# Shaping a minibinder for a DUF5405 protein, change by change

A phenylalanine sits where a loop runs into a helix on our target, a DUF5405 family protein. It offers a binder both an aromatic ring to lean on and backbone to hydrogen-bond with.

The target: MSIRIEIGERYVVTSDSFQFILHEKKRAESGKNAGQEWLAVVGYYPKLSQLVSGLMHHDILTGSAKSFADLNAQVEQLSKRCSEAFGSYGR

The starting design, an 88-residue minibinder with two helices joined by a loop: QSKYEVPKKAMDKHFDIWKKGLKKMQKKINKKRKKAGKDDLPPDVVTKDELEEGLAELEAEIADELDEAEEEVFKKAAEEAAEEAANQ

The two are predicted to dock like this:
Amino acid sequence: MSIRIEIGERYVVTSDSFQFILHEKKRAESGKNAGQEWLAVVGYYPKLSQLVSGLMHHDILTGSAKSFADLNAQVEQLSKRCSEAFGSYGR
Amino acid sequence: QSKYEVPKKAMDKHFDIWKKGLKKMQKKINKKRKKAGKDDLPPDVVTKDELEEGLAELEAEIADELDEAEEEVFKKAAEEAAEEAANQ
């Protein structure tokens, strides 16, 4: 595992020699393990374009947008988070 | 010292293609509602079923464009790297 790129608080991208691996950070919200976190694999993608498509599908379909305005804002924020995650080490 | 500028540029292009496609998807959904006689919903409202079907259709429509954009970005980066090496 040679890279680890965090996209916002929800996603982590790693890679092996052959493909990108998209993870979602999971957190127990109730019960005896409340507050614990783990990574769940969303998918394996040999190309960056496929990674983006997989991320878009997952984030939109698991989200709560009920209007196109909300959807567009969600996508814009996701775009910005990806750009920041791949572009620089912000603050 | 190096950033992930090439993957970042490809990511930005991919999101631009997706954002344009989502605007077309909105128009398609509203047009489909009118033909089905269900145009009493506000045009900005979207259902989960419409999103699921629309996203799958949109991804299929732009798949080639996404692949071409990624290939172009990495090809251009490889040409720039080769040009810099030749100039040293």
């Amino acid at each position: 595992m040679s890279i680890r790129i965090e996209i916002g608080e929800r996603y982590v991208v790693t890679s092996d020699s052959f493909q990108f691996i998209l993870h979602e950070k999971k957190r127990a919200e109730s019960g005896k393990n409340a507050g614990q976190e783990w990574l769940a694999v969303v998918g394996y993608y040999p190309k960056l374009s496929q990674l983006v498509s997989g991320l878009m599908h997952h984030d939109i379909l698991t989200g709560s947008a009920k209007s196109f305005a909300d959807l567009n804002a969600q996508v814009e924020q996701l775009s910005k988070r990806c750009s920041e995650a791949f572009g620089s080490y912000g603050r | 010292q190096s950033k992930y500028e090439v993957p970042k540029k490809a990511m930005d292009k991919h999101f631009d293609i997706w954002k344009k496609g989502l605007k077309k998807m909105q128009k398609k959904i509203n047009k489909k509602r009118k033909k089905a006689g269900k145009d009493d919903l506000p045009p900005d409202v979207v259902t989960k079923d419409e999103l699921e079907e629309g996203l799958a259709e949109l991804e299929a429509e732009i798949a080639d464009e996404l692949d071409e954009a990624e290939e172009e970005v990495f090809k251009k980066a490889a040409e720039e790297a080769a040009e810099e090496a030749a100039n040293q």

All structures here are computed, so every effect on binding is a prediction rather than a measurement.

## Step 1: Glu5 to Gln, Trp18 to Leu, Lys48 to Arg

The binder's Glu5 grazes target Phe86, its Trp18 rests on target Ser53 and Met56, and its Lys48 hydrogen-bonds to the target backbone at Leu61 and Gly63.

With these changes, the binder is predicted to be comparable to the start, which stays in place. Arginine adds backbone bonds to target Ile60 and Ala65, while leucine keeps only Met56 and glutamine has no lasting contact. Gains and losses may cancel.

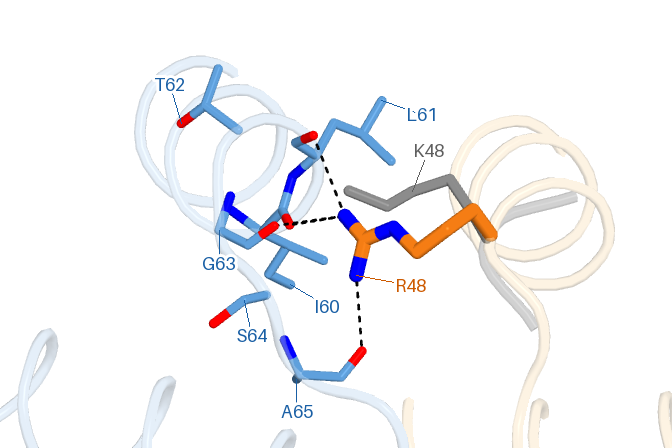
Lys48 to Arg beside target Ile60 through Ala65, with the old side chain gray, the new one orange and target residues blue. Only one of the repeated predictions is pictured each time, with dashes for its possible hydrogen bonds; some don't hold up in repeat predictions, and the text doesn't count them.

## Step 2: Ala10 to Ser, Asp44 to Phe, Leu55 to Arg

Binder Ala10 brushes target Leu48. Asp44, in the connecting loop, hydrogen-bonds to the backbone of target Phe68 and Ala69, and Leu55, in the second helix, covers target Ile60 and Leu61.

The predicted effect on binding is a large reduction. No reliable pose emerges, so explanations are guesses: phenylalanine cannot make aspartate's side-chain hydrogen bonds, and arginine brings charge to a greasy patch.

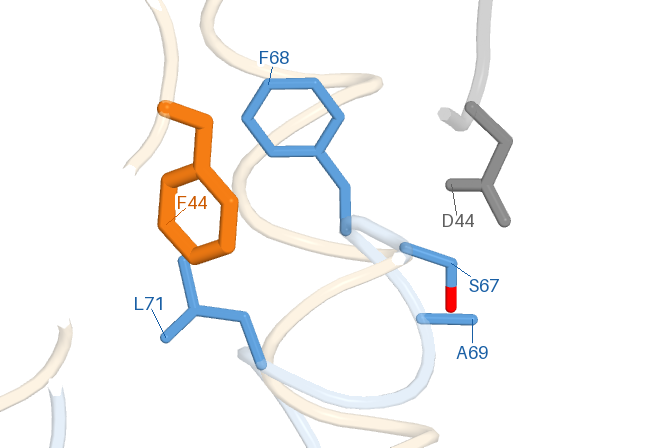
Asp44 to Phe, laid onto the earlier pose near target Phe68 and Ala69.

## Step 3: Val46 to Ile

Val46, in the binder's connecting loop, pairs backbones with target Lys66 and lies against Lys66, Ser67 and Phe68.

Modelling suggests that isoleucine leaves recognition about the same, so the starting design stays. The extra carbon finds no new partner.

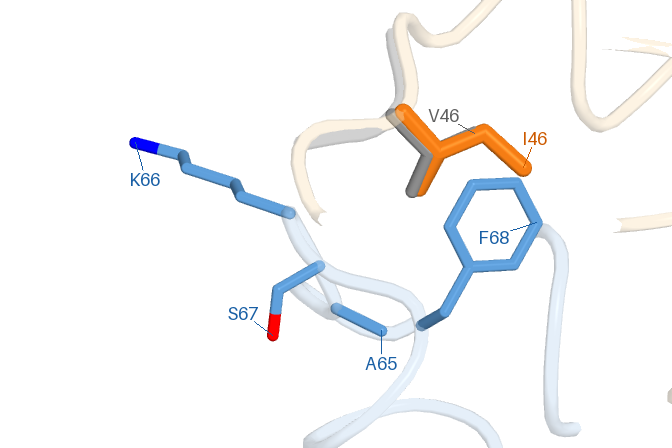
Val46 to Ile beside target Lys66, Ser67 and Phe68.

## Step 4: Phe15 to Glu, Val46 to Ile, Glu59 to Ile

Phe15, in the binder's first helix, touches target Val52, Met56, Leu78, Ser79 and Cys82. Binder Val46 lies along target Lys66 to Phe68, while binder Glu59 meets target Ser53 and hydrogen-bonds to His57.

This binder is predicted to be stronger, and all three changes carry forward. Glu15 hydrogen-bonds to target Ser79, despite the like charge of nearby Glu76. Ile59 rests on target His57, and binder Ile46 and Leu22 now reach target Leu71. Closer packing there may help, but no single change can take the credit.

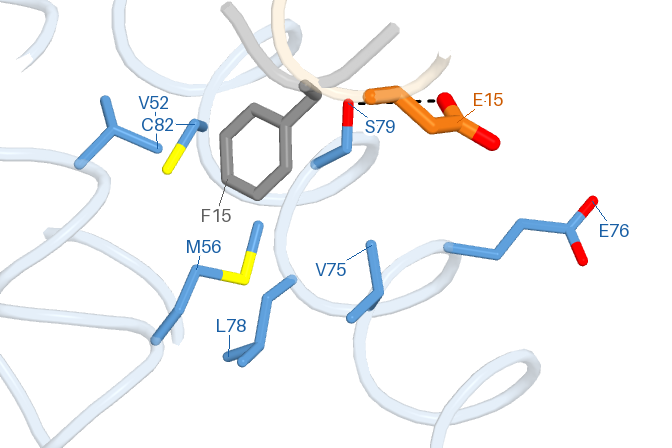
Phe15 to Glu among target Val52, Met56, Glu76 and Ser79.

## Step 5: Ile46 to Glu

Binder Ile46 now touches target Lys66, Ser67, Phe68 and Leu71.

Against the best design so far, the computed effect is a large drop in binding. Glutamate touches only Lys66, and the loop's backbone bonds slip to binder Pro43 and Thr47. A charge probably cannot settle beside the target's nonpolar Phe68 and Leu71.

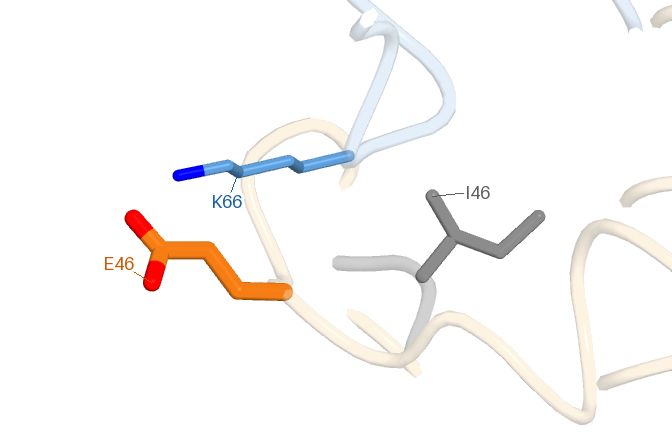
Ile46 to Glu near target Lys66, with the old binder laid onto the new pose.

## Step 6: Ile46 to Tyr

The same isoleucine, seated against target Phe68 and Leu71, becomes an aromatic residue.

The model suggests that this hinders recognition. Tyrosine keeps the backbone bond to target Lys66 but leans only on Ser67, and binder Met25 and Ile29 lose target Phe68. The ring seems too bulky for this spot.

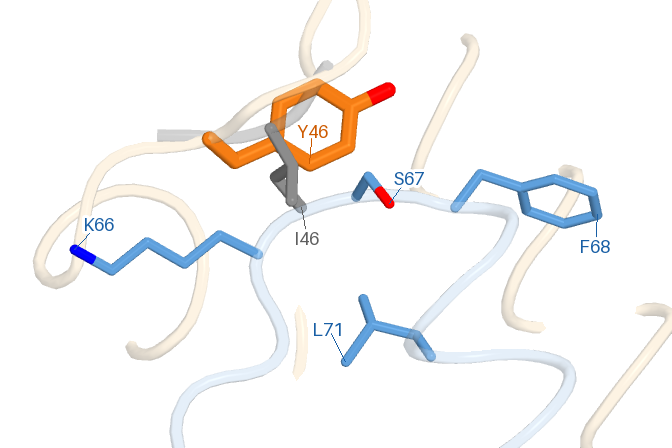
Ile46 to Tyr beside target Lys66, Ser67, Phe68 and Leu71.

## Step 7: His14 to Asn

His14, in the binder's first helix, sits against target Ser49 and Val52.

The binder with asparagine is predicted to be stronger and becomes the best design so far. Asparagine only skims those residues, so local contacts do not explain the gain. It may arise elsewhere: binder Tyr4 reaches target Ile5, binder Glu5 pairs backbones with target Phe86, and binder Leu22 meets target Val75.

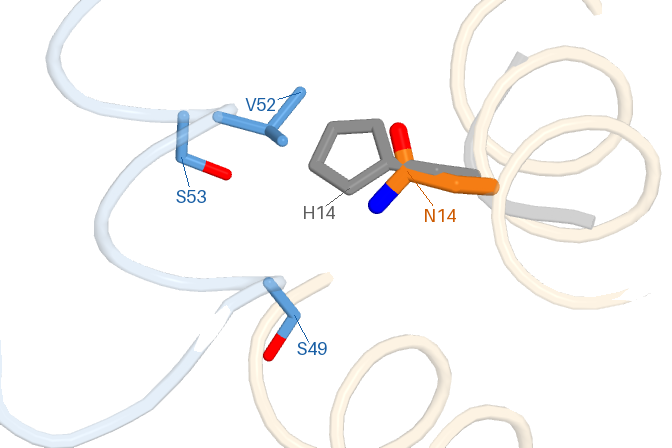
His14 to Asn beside target Ser49, Val52 and Ser53.

## Step 8: Tyr4 to Arg, Asn14 to Tyr, Asp67 to Ala

Tyr4, in the binder's N-terminal tail, nestles against target Ile5, Phe20 and Phe86. Binder Asn14 skims target Ser49 and Val52, and binder Asp67 forms a salt bridge with target Lys47.

The expected effect is reduced binding. Tyr14 gains packing, but Arg4 lies by the like-charged target Arg91, and alanine cannot form the bridge. Those costs plausibly outweigh the gain.

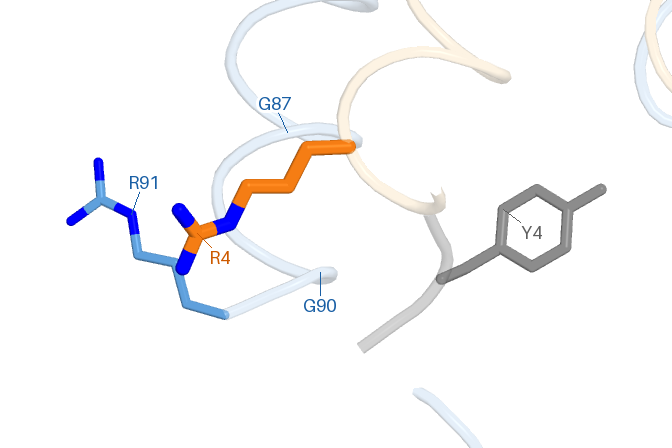
Tyr4 to Arg near target Arg91, with the old binder laid onto the new pose.

## Step 9: Asp67 to Leu, Glu70 to Asp, Phe74 to Trp

All three sit in the binder's second helix. Asp67 pairs with target Lys47, Glu70 hydrogen-bonds to the backbone of target Leu48 and Ser49, and Phe74 touches Leu48.

Modelling suggests that recognition suffers greatly. The pose shifts, with leucine on target Gln50 and tryptophan on target Leu48, Val52 and Phe86. The salt bridge is gone, and Asp70, perhaps too short, holds no stable contact.

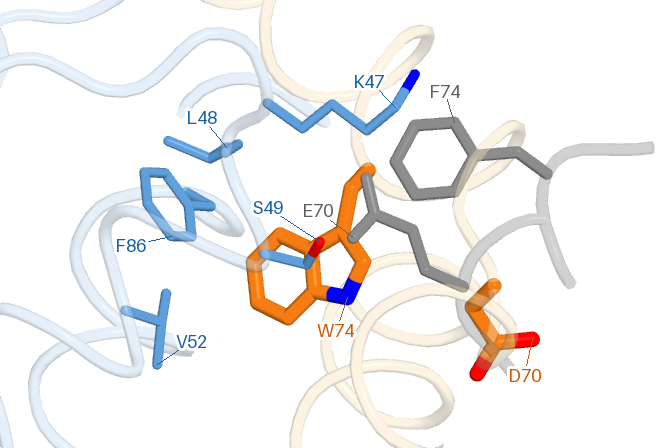
Glu70 to Asp and Phe74 to Trp near target Leu48, Ser49 and Phe86.

## Step 10: Tyr4 to Leu, Gln26 to Met, Glu52 to Ile

The binder's Tyr4 contacts target Ile5, Phe20 and Phe86, its Gln26 target Phe68, and its Glu52 target Leu61.

The result is a weaker predicted binder. Methionine keeps Phe68, but isoleucine hardly reaches Leu61 and leucine finds no steady partner. Losing the tail's aromatic packing is a likely contributor.

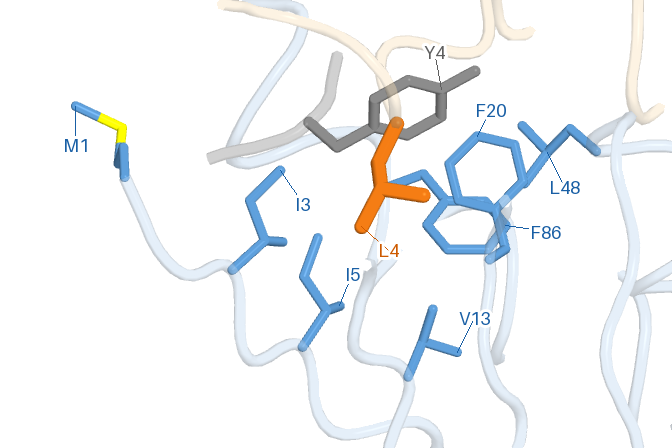
Tyr4 to Leu near target Ile5, Phe20 and Phe86.

## Step 11: Ile46 to Val

Binder Ile46, which reaches target Leu71, returns to the original valine.

The predicted effect is a reduction in binding. Valine keeps the other contacts but misses Leu71, and the binder's tail loosens. The reverse swap is neutral in step 3, where neither residue reaches Leu71, so the extra carbon may pay only when it makes that contact.

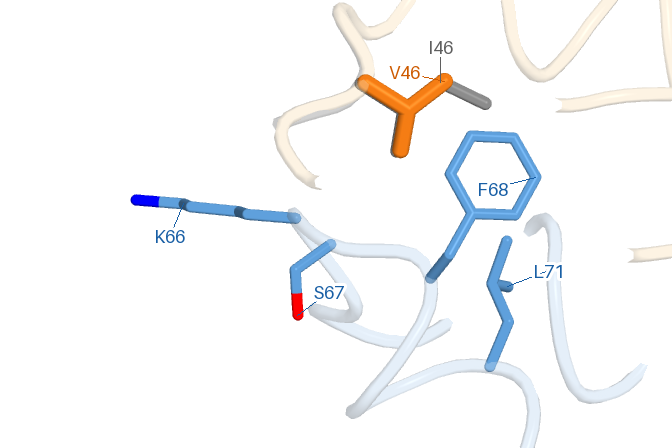
Ile46 to Val beside target Phe68 and Leu71.

## Step 12: Tyr4 to Ile, Val6 to Met, Phe74 to Ile

Binder Tyr4 and Val6 share target Phe86, and Val6 also pairs backbones with target Tyr89. Binder Val6 and Phe74 both touch target Leu48.

The model points to poorer recognition. Ile4 packs widely, adding target Ile3 and Leu48, but Met6 loses the backbone bond and Ile74 comes away. More greasy contact in one place apparently cannot repay those losses.

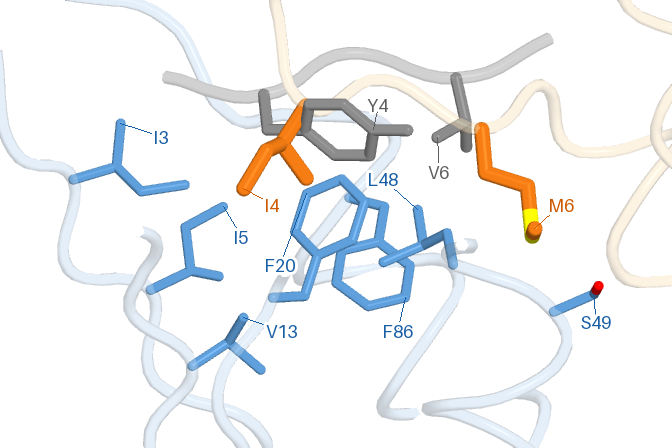
Tyr4 to Ile and Val6 to Met among target Ile3, Phe20, Leu48 and Phe86.

## Step 13: Asp67 to Lys

This change reverses the charge on binder Asp67, the salt-bridge partner of target Lys47.

The binder is predicted to be far weaker than the best design so far. Lys67 makes no lasting contact, probably because repulsion replaces attraction. That fits steps 8 and 9, which also remove the bridge.

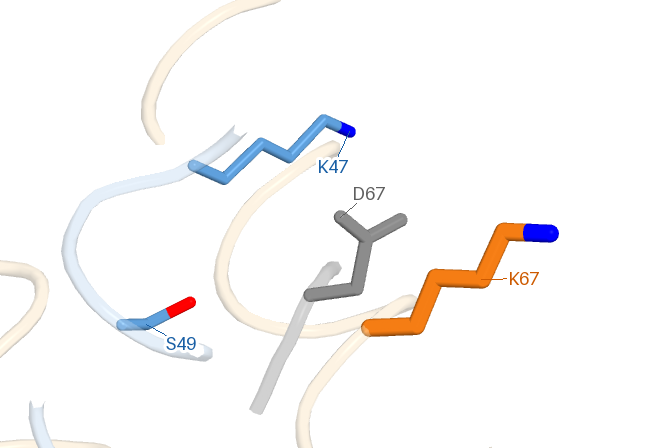
Asp67 to Lys near target Lys47 and Ser49.

## Step 14: Lys8 to Met

Lys8, at the start of the binder's first helix, shares a backbone hydrogen bond with target Tyr89.

The computed effect is a decline in binding. Methionine rests on target Gly87 instead, and the tail loses contacts with target Phe20, Leu48 and Phe86. The side chain may influence how the whole tail lies.

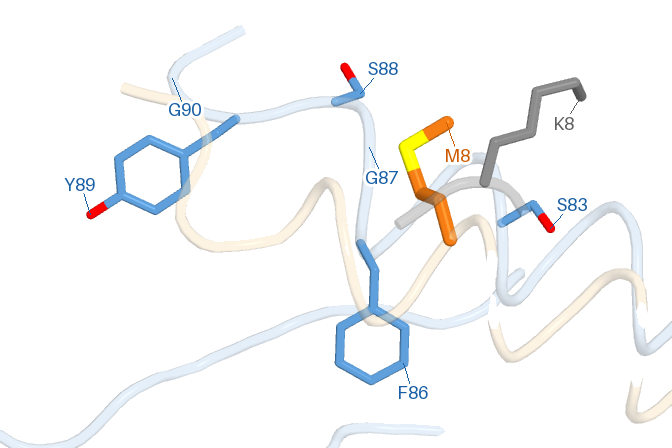
Lys8 to Met beside target Phe86, Gly87 and Tyr89.

## Step 15: Glu70 to Trp

Binder Glu70 touches target Lys47 and hydrogen-bonds to Leu48 and Ser49 at the start of a target helix.

Modelling suggests that recognition is essentially unaffected, and glutamate stays. Tryptophan spreads over target Leu48, Ser49 and Val52, and that packing may make up for the lost hydrogen bonds.

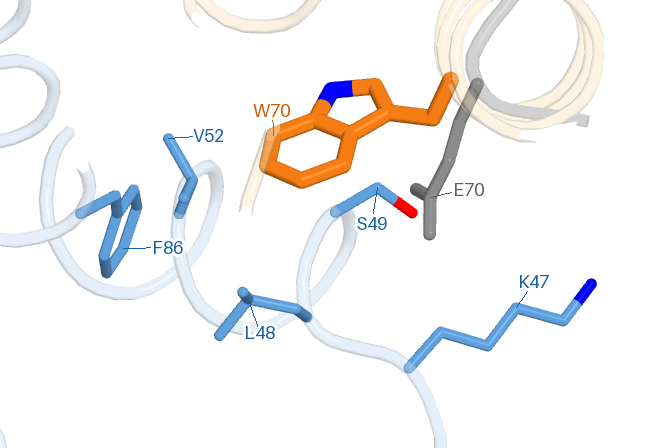
Glu70 to Trp beside target Leu48, Ser49 and Val52.

## Step 16: Ile46 to Glu

Glutamate again replaces the binder isoleucine that touches target Phe68 and Leu71, now with binder Asn14 present.

The predicted binder is again much weaker. Glutamate touches only target Lys66, the pose shifts and tail contacts are lost, supporting the idea that this position needs a nonpolar side chain.

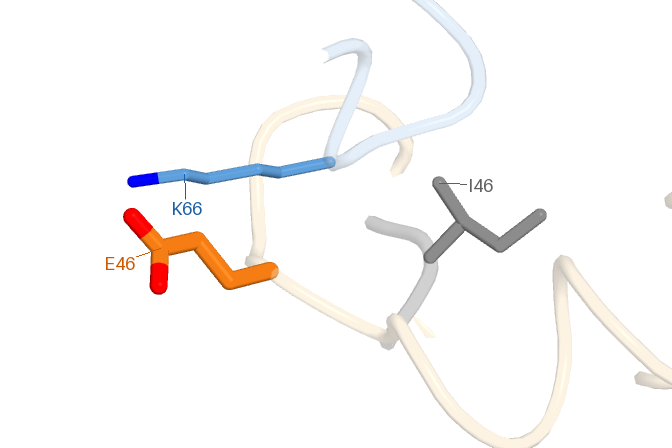
Ile46 to Glu beside target Lys66, with the old binder laid onto the new pose.

## Step 17: Met11 to Tyr, Asn14 to Asp, Asp44 to Asn

Binder Met11 lies among target Val52, Ser79, Cys82, Ser83 and Phe86. Binder Asn14 brushes target Ser49 and Val52, and binder Asp44 grips the backbone of target Phe68 and Ala69.

The expected effect is a large reduction in binding. Tyrosine misses both Ser79 and Ser83, Asp14 has no steady partner, and Asn44 keeps only its backbone pairing with Phe68. Any of these could contribute.

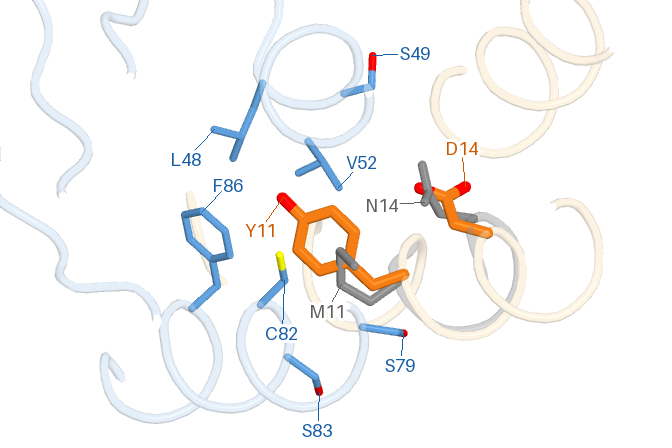
Met11 to Tyr and Asn14 to Asp near target Val52, Cys82 and Phe86.

## The best design and what this target wants

The best design overall comes from step 7: QSKYEVPKKAMDKNEDIWKKGLKKMQKKINKKRKKAGKDDLPPDVITKDELEEGLAELIAEIADELDEAEEEVFKKAAEEAAEEAANQ

It carries His14 to Asn, Phe15 to Glu, Val46 to Ile and Glu59 to Ile. It is predicted to bind far better than the start, with a confidently modelled interface.

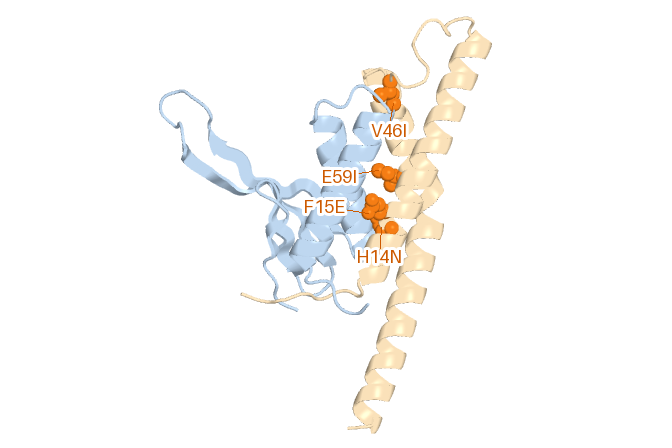
The final complex, with the target pale blue, the binder pale orange and the side chains that differ from the start as orange spheres.

Around target Phe68, the predictions favor a binder loop that pairs with the target's backbone, with isoleucine at position 46 reaching target Leu71. Valine and tyrosine do worse in the improved designs, and glutamate far worse. Binder Asp44 looks worth keeping, though it is only ever changed alongside other residues.

Near target Lys47, they favor aspartate at binder position 67 and strongly disfavor lysine. Binder position 70 accepts either a hydrogen-bonding glutamate or a broad tryptophan, and position 14 does better with asparagine than histidine.

Around target Phe86, they favor a closely held tail, with binder Lys8 retained. Grouped changes also point, less firmly, to keeping the binder's aromatic Tyr4 and nonpolar Val6 and Met11, along with Leu55 over target Ile60 and Leu61. Avoid changes that loosen the loop or the tail, and judge any new packing by what it displaces.